# Mutations in a minibinder against a Pseudonocardiaceae secreted protein

A proline in a loop marked one edge of the largely helical binding site on the target, a secreted protein from Pseudonocardiaceae, or possibly one domain of it. All structures and binding outcomes described here were computed, not measured.

Target sequence: MAGYANRVITTHFPELAEDGEDIYVVFRNPKTQTMSKLEADAVALGPDGTPDRAQASAAVNGLMARLIIGGRLYDARVDGIDEAGNPLDQPLLTFPLTPESAAGLPLEVISAITDNVKSAQNPQ

Starting minibinder, 63 residues: SRRARRRRRRRERIRRRLERLEPENEEVYEQIVAAGGGSAALFLLFMLYKQLIDRAREFLRSE

Backbone model:
Amino acid sequence: MAGYANRVITTHFPELAEDGEDIYVVFRNPKTQTMSKLEADAVALGPDGTPDRAQASAAVNGLMARLIIGGRLYDARVDGIDEAGNPLDQPLLTFPLTPESAAGLPLEVISAITDNVKSAQNPQ
Amino acid sequence: SRRARRRRRRRERIRRRLERLEPENEEVYEQIVAAGGGSAALFLLFMLYKQLIDRAREFLRSE
Repeated sequence: MAGYANRVITTHFPELAEDGEDIYVVFRNPKTQTMSKLEADAVALGPDGTPDRAQASAAVNGLMARLIIGGRLYDARVDGIDEAGNPLDQPLLTFPLTPESAAGLPLEVISAITDNVKSAQNPQ
Repeated sequence: SRRARRRRRRRERIRRRLERLEPENEEVYEQIVAAGGGSAALFLLFMLYKQLIDRAREFLRSE
């Protein structure tokens, strides 16, 4: 395989797993991406200088869909219970993600990728 | 039950993460101001932190 080293990161989430299954994400290392890949869609600022909530959400989901290339992740939007009191089964997310399916990512995955984006901007 | 304990542990992790996300977002905002407002990279981080904060707050309200 030709290319720069460390282009891809795999992060595991044992805290999200039932009984030993491997929950993980594979994503492009922000340190090795071009600025166009990391670029968020344009987002209007509100009166207080913060981004418009709906546009920011869409931009983040688009970014996640561009960065994430694989993994074993369930759709976190499915969170109800059946009549017996058991949690509903969550479907696996399929790859490549779209901005719509990226809305199903669990918070922990977005947080881990955010930490990597932060680290790429301020190496320690 | 095992599931209940796992839900409580996850809720606690998210609560603790939210407590750190808010000051981290403030730090990013301060860096944006210090840089004169023109950093696309810092603005990206600001959006990411705002989204995490919003989602963590929603998760904690729904549970």

The binder's second helix laid Leu44, Leu45, Leu48 and Leu52 against a mostly nonpolar target surface that included Val60, Leu63, Ile110 and Val117, while its Phe43, Phe46 and Met47 met the loop proline, Pro51. The arginine-rich first helix formed salt bridges with target Glu18, Glu108 and Asp115. Each round mutated the best design so far, called the incumbent.

Round 1. Mutating Ala41 to Asp, Leu42 to Gln, Phe43 to Tyr and Ala56 to Glu put the binder behind the incumbent in the prediction. Asp41 and Tyr43 kept the old contacts, and Glu56 settled against target Leu107. Elsewhere, binder Arg17 lost its salt bridge to target Asp115 and binder Leu44 shifted from target Leu63 to Val117, so the cost may have been indirect.

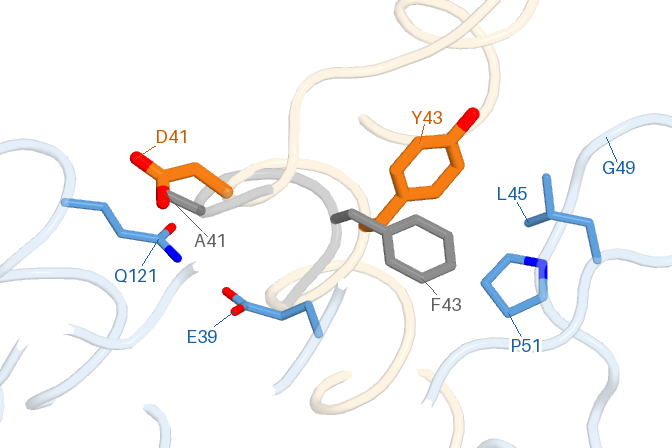
Phe43 to Tyr and Ala41 to Asp, with old side chains gray, new ones orange, and target residues including Leu45, Pro51 and Gln121 blue. Each close-up shows one of several predicted models, with close polar atoms joined by dashes; the text follows the consensus of the predictions, so the two can differ.

Round 2. A variant with Arg2 to Met, Arg6 to Gly, Arg10 to Tyr and Glu24 to Asp came out far behind. Tyr10 rested on target Leu16 in place of the salt bridge to Glu108, and Gly6 gave up a hydrogen bond to the backbone of target Ala17. A new salt bridge from Asp24 to target Lys118 apparently did not compensate, and glycine may also have destabilized the helix.

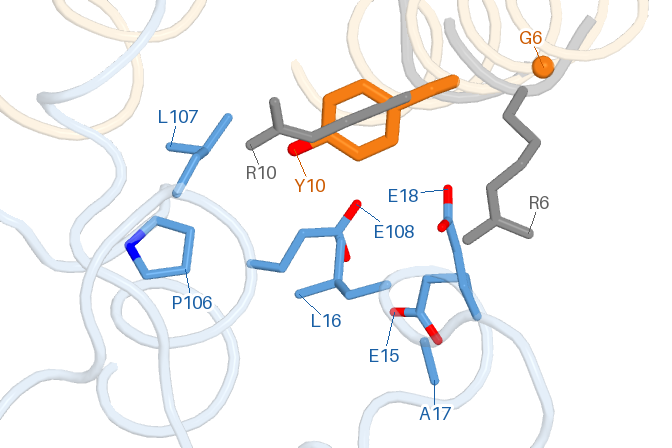
Arg10 to Tyr and Arg6 to Gly, with target Leu16, Ala17 and Glu108.

Round 3. Ile14 to Asp, Ala41 to Tyr, Leu45 to Tyr and Gln51 to Ser left the design far behind in the prediction, with no reliable placement on the target. Binder Ala41 and Leu45 had both lain against target Gln121, where two aromatic rings may have been too bulky.

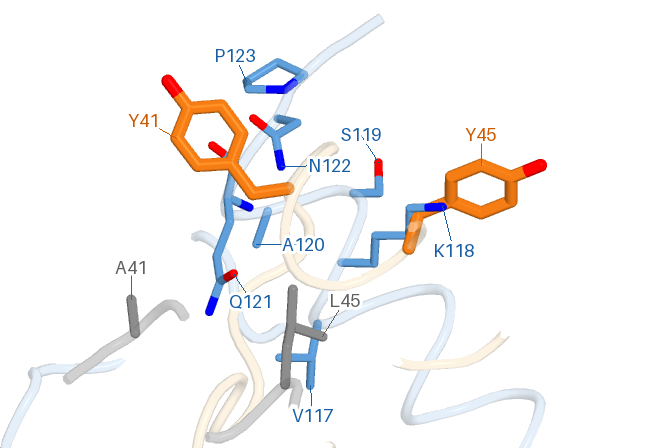
Leu45 to Tyr and Ala41 to Tyr, overlaid on the incumbent's pose near target Val117, Lys118 and Gln121.

Round 4. With Arg10 to Lys, Glu24 to Lys, Phe46 to Gly and Leu52 to Ile, the binder came out far behind, and its position was uncertain. Glycine removed the ring that had covered target Pro51, while isoleucine changed the shape presented to target Ile110 and Thr114. No single mutation could be blamed.

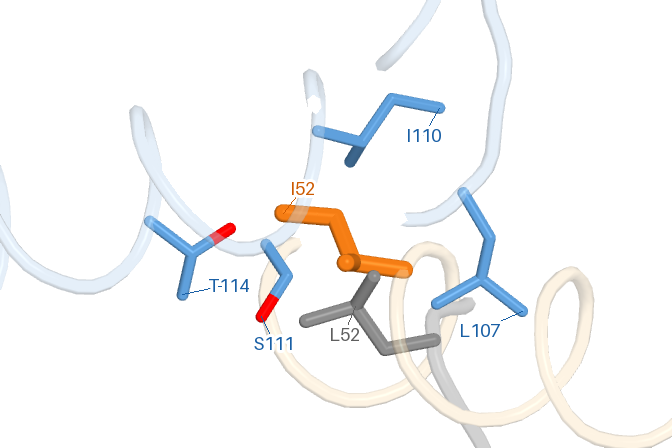
Leu52 to Ile, overlaid on the incumbent's pose near target Leu107, Ile110, Ser111 and Thr114.

Round 5. Tyr29 to Lys and Phe46 to Tyr came out level with the incumbent and were not kept. Position 29 had no lasting target contact in either form. Tyr46 covered target Pro51 as phenylalanine had, consistent with the favorable stacking of aromatic rings on proline.

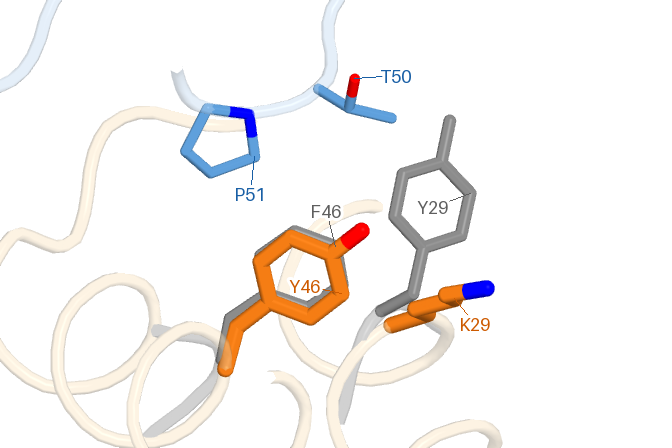
Phe46 to Tyr and Tyr29 to Lys, with target Thr50 and Pro51.

Round 6. For Arg10 to Ala and Arg55 to Tyr, the prediction put the variant far behind and gave no dependable complex. Arg10 had paired with target Glu108, and Arg55 had hydrogen-bonded to the backbone of target Leu105. Either loss could have mattered.

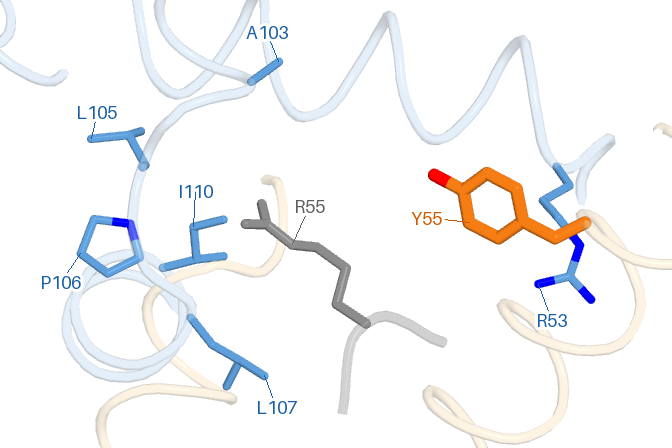
Arg55 to Tyr, overlaid on the incumbent's pose near target Leu105, Pro106 and Leu107.

Round 7. Arg17 to His, Leu45 to Tyr, Leu48 to Gln and Leu52 to Ile together came out far behind, without a well-defined binding mode. Binder Leu48 had sat among target Val60, Leu63, Thr114 and Val117. Burying a polar amide there was plausibly costly, although the other mutations also altered interface residues.

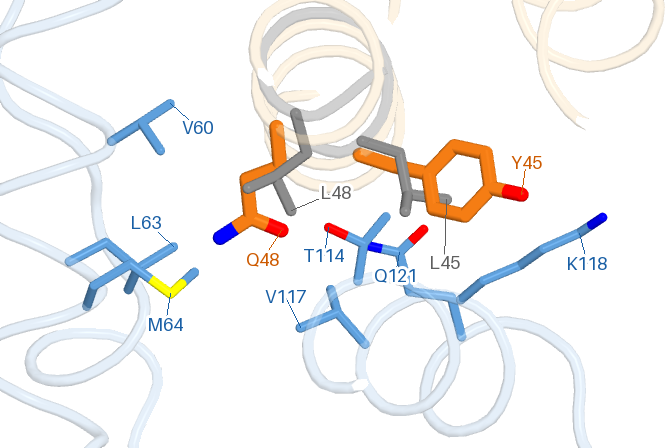
Leu48 to Gln and Leu45 to Tyr, overlaid on the incumbent's pose near target Val60, Leu63 and Val117.

Round 8. Changing Arg13 to Lys, Leu45 to His, Phe46 to Asn and Leu48 to Ser also set the design far behind. It could not be placed with confidence, probably because polar side chains had replaced the hydrophobic ones covering target Pro51, Val60 and Val117.

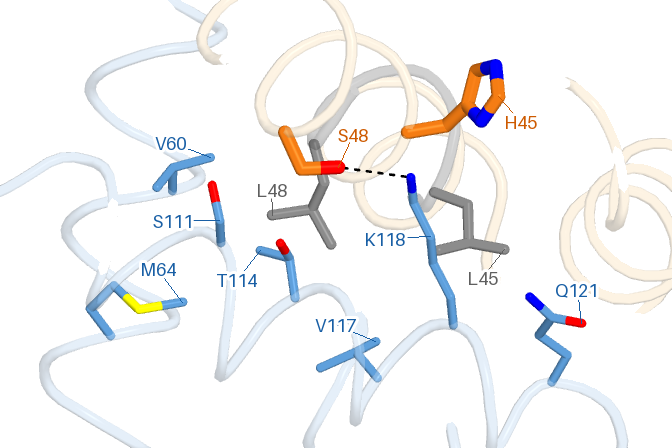
Leu45 to His and Leu48 to Ser, with target Val60, Thr114, Val117 and Lys118.

Round 9. Lys50 to Tyr and Ala56 to Ser came out ahead in the prediction, and both entered the incumbent. Lys50 had made no stable contact, whereas Tyr50 lay against target Pro51 and Ala56 and hydrogen-bonded to the proline's backbone. Binder Ser56 only grazed target Leu107, as alanine had, so the tyrosine seemed the likelier contributor, though it was not tested alone. Binder Arg55 also moved its hydrogen bonding from target Leu105 to Ser57.

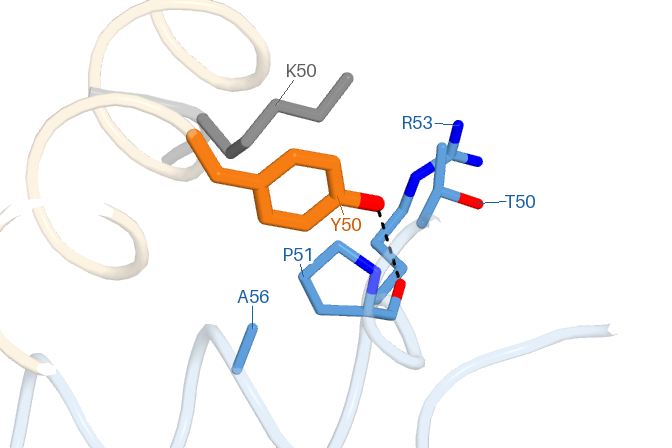
Lys50 to Tyr, with target Thr50, Pro51, Arg53 and Ala56.

Round 10. Glu24 to Tyr and Leu52 to Lys dropped the variant far behind the new incumbent, leaving its placement unresolved. Leu52 had fitted against target Ile110, Ser111 and Thr114, where a charged side chain may have been hard to bury. Glu24 had only brushed target Lys118.

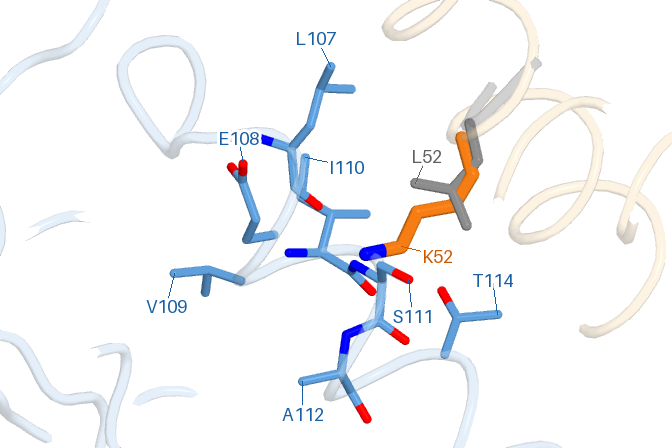
Leu52 to Lys, overlaid on the incumbent's pose near target Ile110, Ser111 and Thr114.

Round 11. The combination of Arg10 to Ser, Glu26 to Arg, Tyr49 to Ala and Tyr50 to Asn came out far behind, and no trustworthy complex emerged. It removed both the charge paired with target Glu108 and the ring recently added at target Pro51, either of which could explain the result.

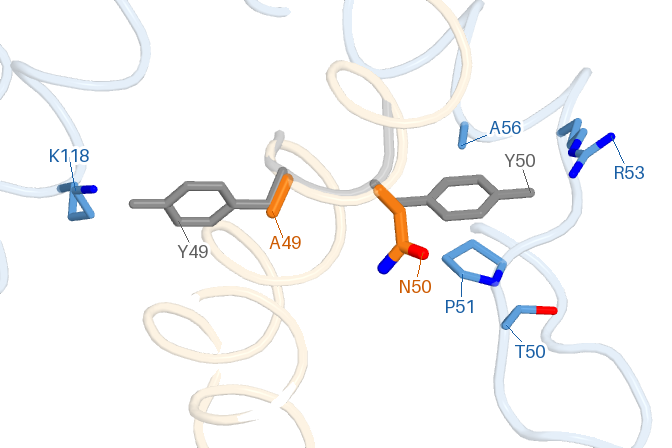
Tyr50 to Asn and Tyr49 to Ala, with target Pro51, Ala56 and Lys118.

Round 12. Carrying Arg10 to Leu, Phe43 to Tyr, Leu48 to Gln and Phe59 to Leu, the binder finished far behind in the prediction, with no settled orientation. Likely causes were the lost partner for target Glu108 and the polar group facing target Val60 and Leu63. The ring that had touched target Leu107 was also gone.

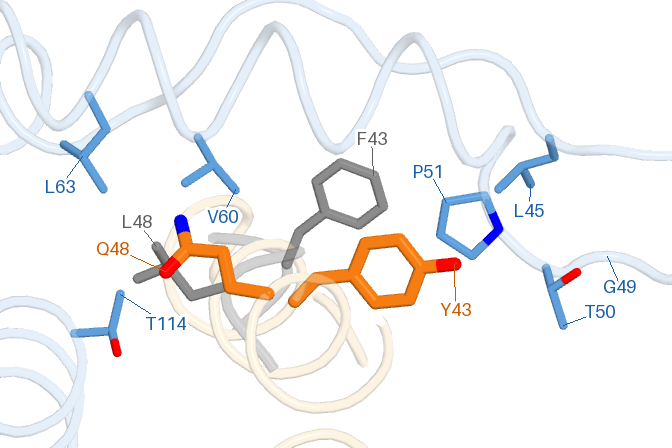
Leu48 to Gln and Phe43 to Tyr, with target Leu45, Pro51, Val60 and Leu63.

Round 13. Arg17 to Met, Ala40 to Arg, Met47 to Val and Gln51 to His moved the design ahead, and all four were carried forward. Arg40 formed a salt bridge with target Glu39 from a previously idle position. Met17 traded polar bonds to target Ser111 and Asp115 for packing against Glu108 and Ser111. Val47 kept target Val43 and exchanged Pro51 for Ala56, while His51 stayed on target Ser57 and Val60. Binder Arg6 and Arg13 gained salt bridges to target Glu18 and Glu108, respectively. Better charge pairing may have helped, but the mutations' effects could not be separated.

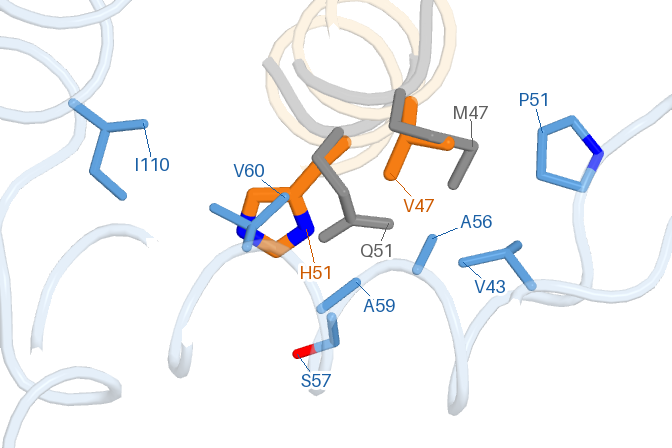
Met47 to Val and Gln51 to His, with target Val43, Ala56, Ser57 and Val60.

Round 14. Arg3 to Ala and Phe46 to Tyr left the prediction essentially unchanged, and the incumbent stood. Ala3 lost the arginine's contacts with target Gly85 and Pro87, while Tyr46 stayed on target Pro51 and added a hydrogen bond to the backbone of Gly49. These effects may have been small or may have cancelled.

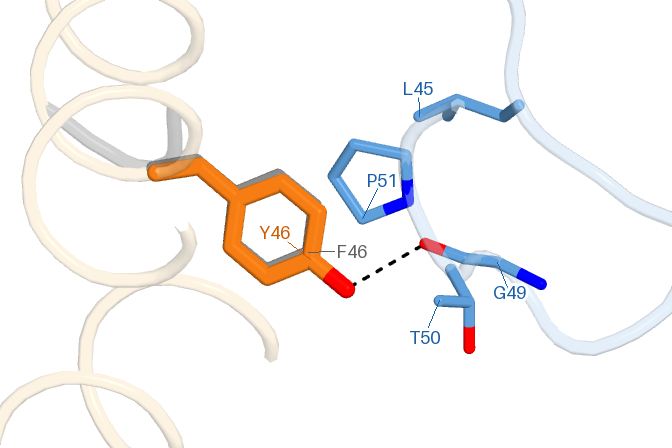
Phe46 to Tyr, with target Leu45, Gly49, Thr50 and Pro51.

Round 15. With Arg3 to Leu and Arg6 to Lys, the variant came out about even and was not adopted. Leu3 still touched target Pro87 but lacked the hydrogen bond to Gly85, suggesting that this bond mattered little. Lys6 preserved the salt bridge to target Glu18.

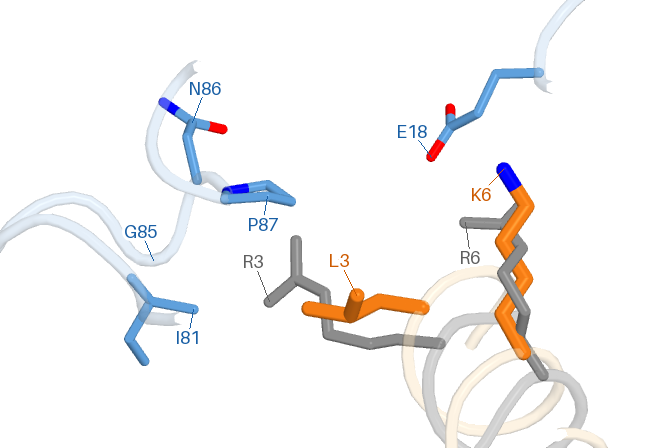
Arg3 to Leu and Arg6 to Lys, with target Glu18, Gly85 and Pro87.

Round 16. Arg3 to Thr and Ser56 to Trp came out behind. Thr3 let go of the target, and Trp56 pressed against target Leu107 and Ser111, which lost their respective contacts with binder Ile14 and Met17. The large ring may have displaced the first helix.

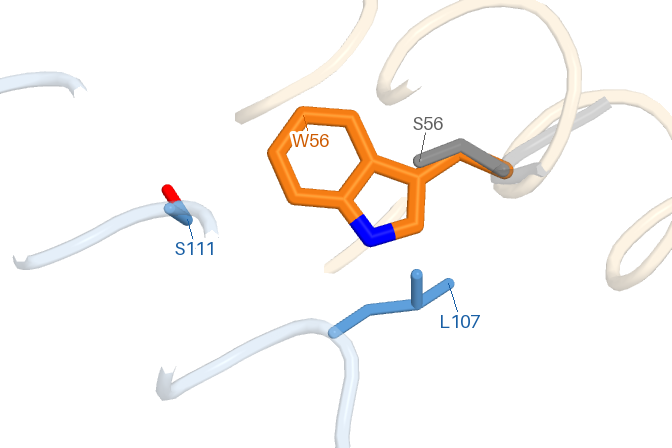
Ser56 to Trp, with target Leu107 and Ser111.

Round 17. Mutating Arg3 to Trp, Gln31 to Lys, Leu52 to Asn and Asp54 to Gln gave a design level with the incumbent, which was retained. Asn52 replaced leucine's packing with hydrogen bonds to target Thr114 and the backbone of Ser111, suggesting that a neutral polar group could find partners here. Gln54 lost the salt bridge to target Arg53, but binder Glu58 took it over. Trp3 spread across target Gly80, Ile81 and Pro87.

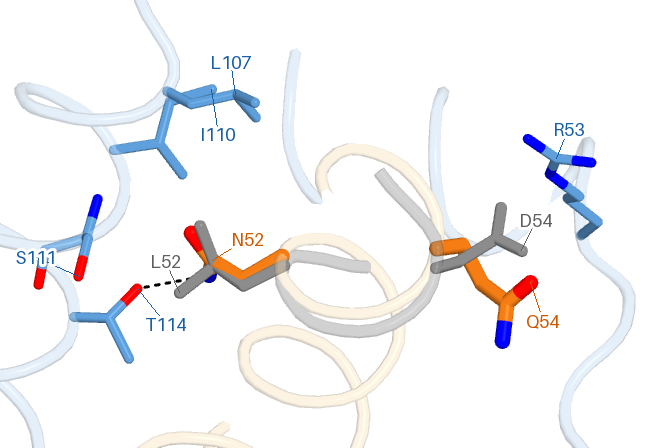
Leu52 to Asn and Asp54 to Gln, with target Arg53, Ser111 and Thr114.

Round 18. Leu45 to Lys and Leu48 to Arg sent the binder far behind in the prediction. Arg48 left target Val60 and Leu63 and hydrogen-bonded to Gln121, which lost its contact with binder Ala41. Lys45 touched only target Lys118. The charged side chains appeared unable to replace the leucines' hydrophobic packing.

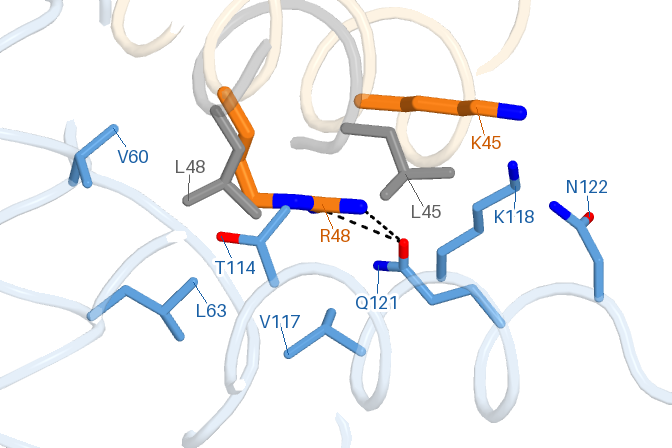
Leu48 to Arg and Leu45 to Lys, with target Val60, Leu63, Val117, Lys118 and Gln121.

The best design overall was that of round 13, which came out ahead of the start and had a confidently predicted interface. It carried Arg17 to Met, Ala40 to Arg, Met47 to Val, Lys50 to Tyr, Gln51 to His and Ala56 to Ser.

Final sequence: SRRARRRRRRRERIRRMLERLEPENEEVYEQIVAAGGGSRALFLLFVLYYHLIDRSREFLRSE

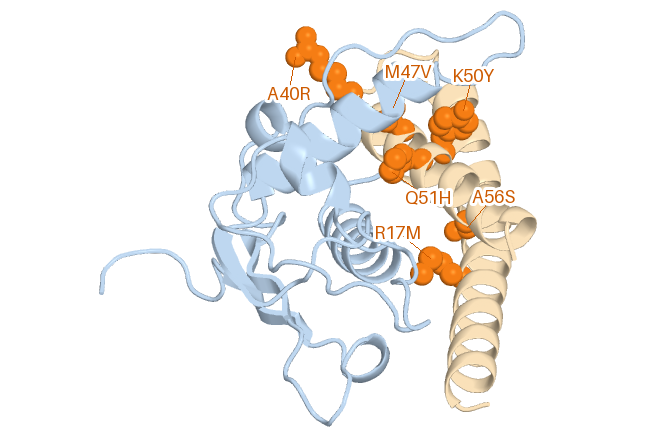
The whole final complex, with the target pale blue, the binder pale orange and side chains that differ from the start as orange spheres.

The predictions favored a hydrophobic center on the binder's second helix, with Leu48 on target Val60, Leu63 and Val117 and binder Leu45 alongside. They also favored aromatic rings around target Pro51: Phe or Tyr at binder position 46, and Tyr at 50, which could also bond to the loop backbone. Around this center, the preferred design set positive residues against target glutamates, with Arg10 and Arg13 at Glu108, Arg40 at Glu39 and Arg6 at Glu18, where Lys also served. Binder position 3 was permissive, and position 52 accepted Leu or a hydrogen-bonded Asn.

The predictions disfavored polar or charged residues at binder positions 45 and 48, any tested replacement of Arg10, Ile or Lys at 52, and Glu or Trp at 56. Because every round changed several residues together, these preferences remained inferences from combinations.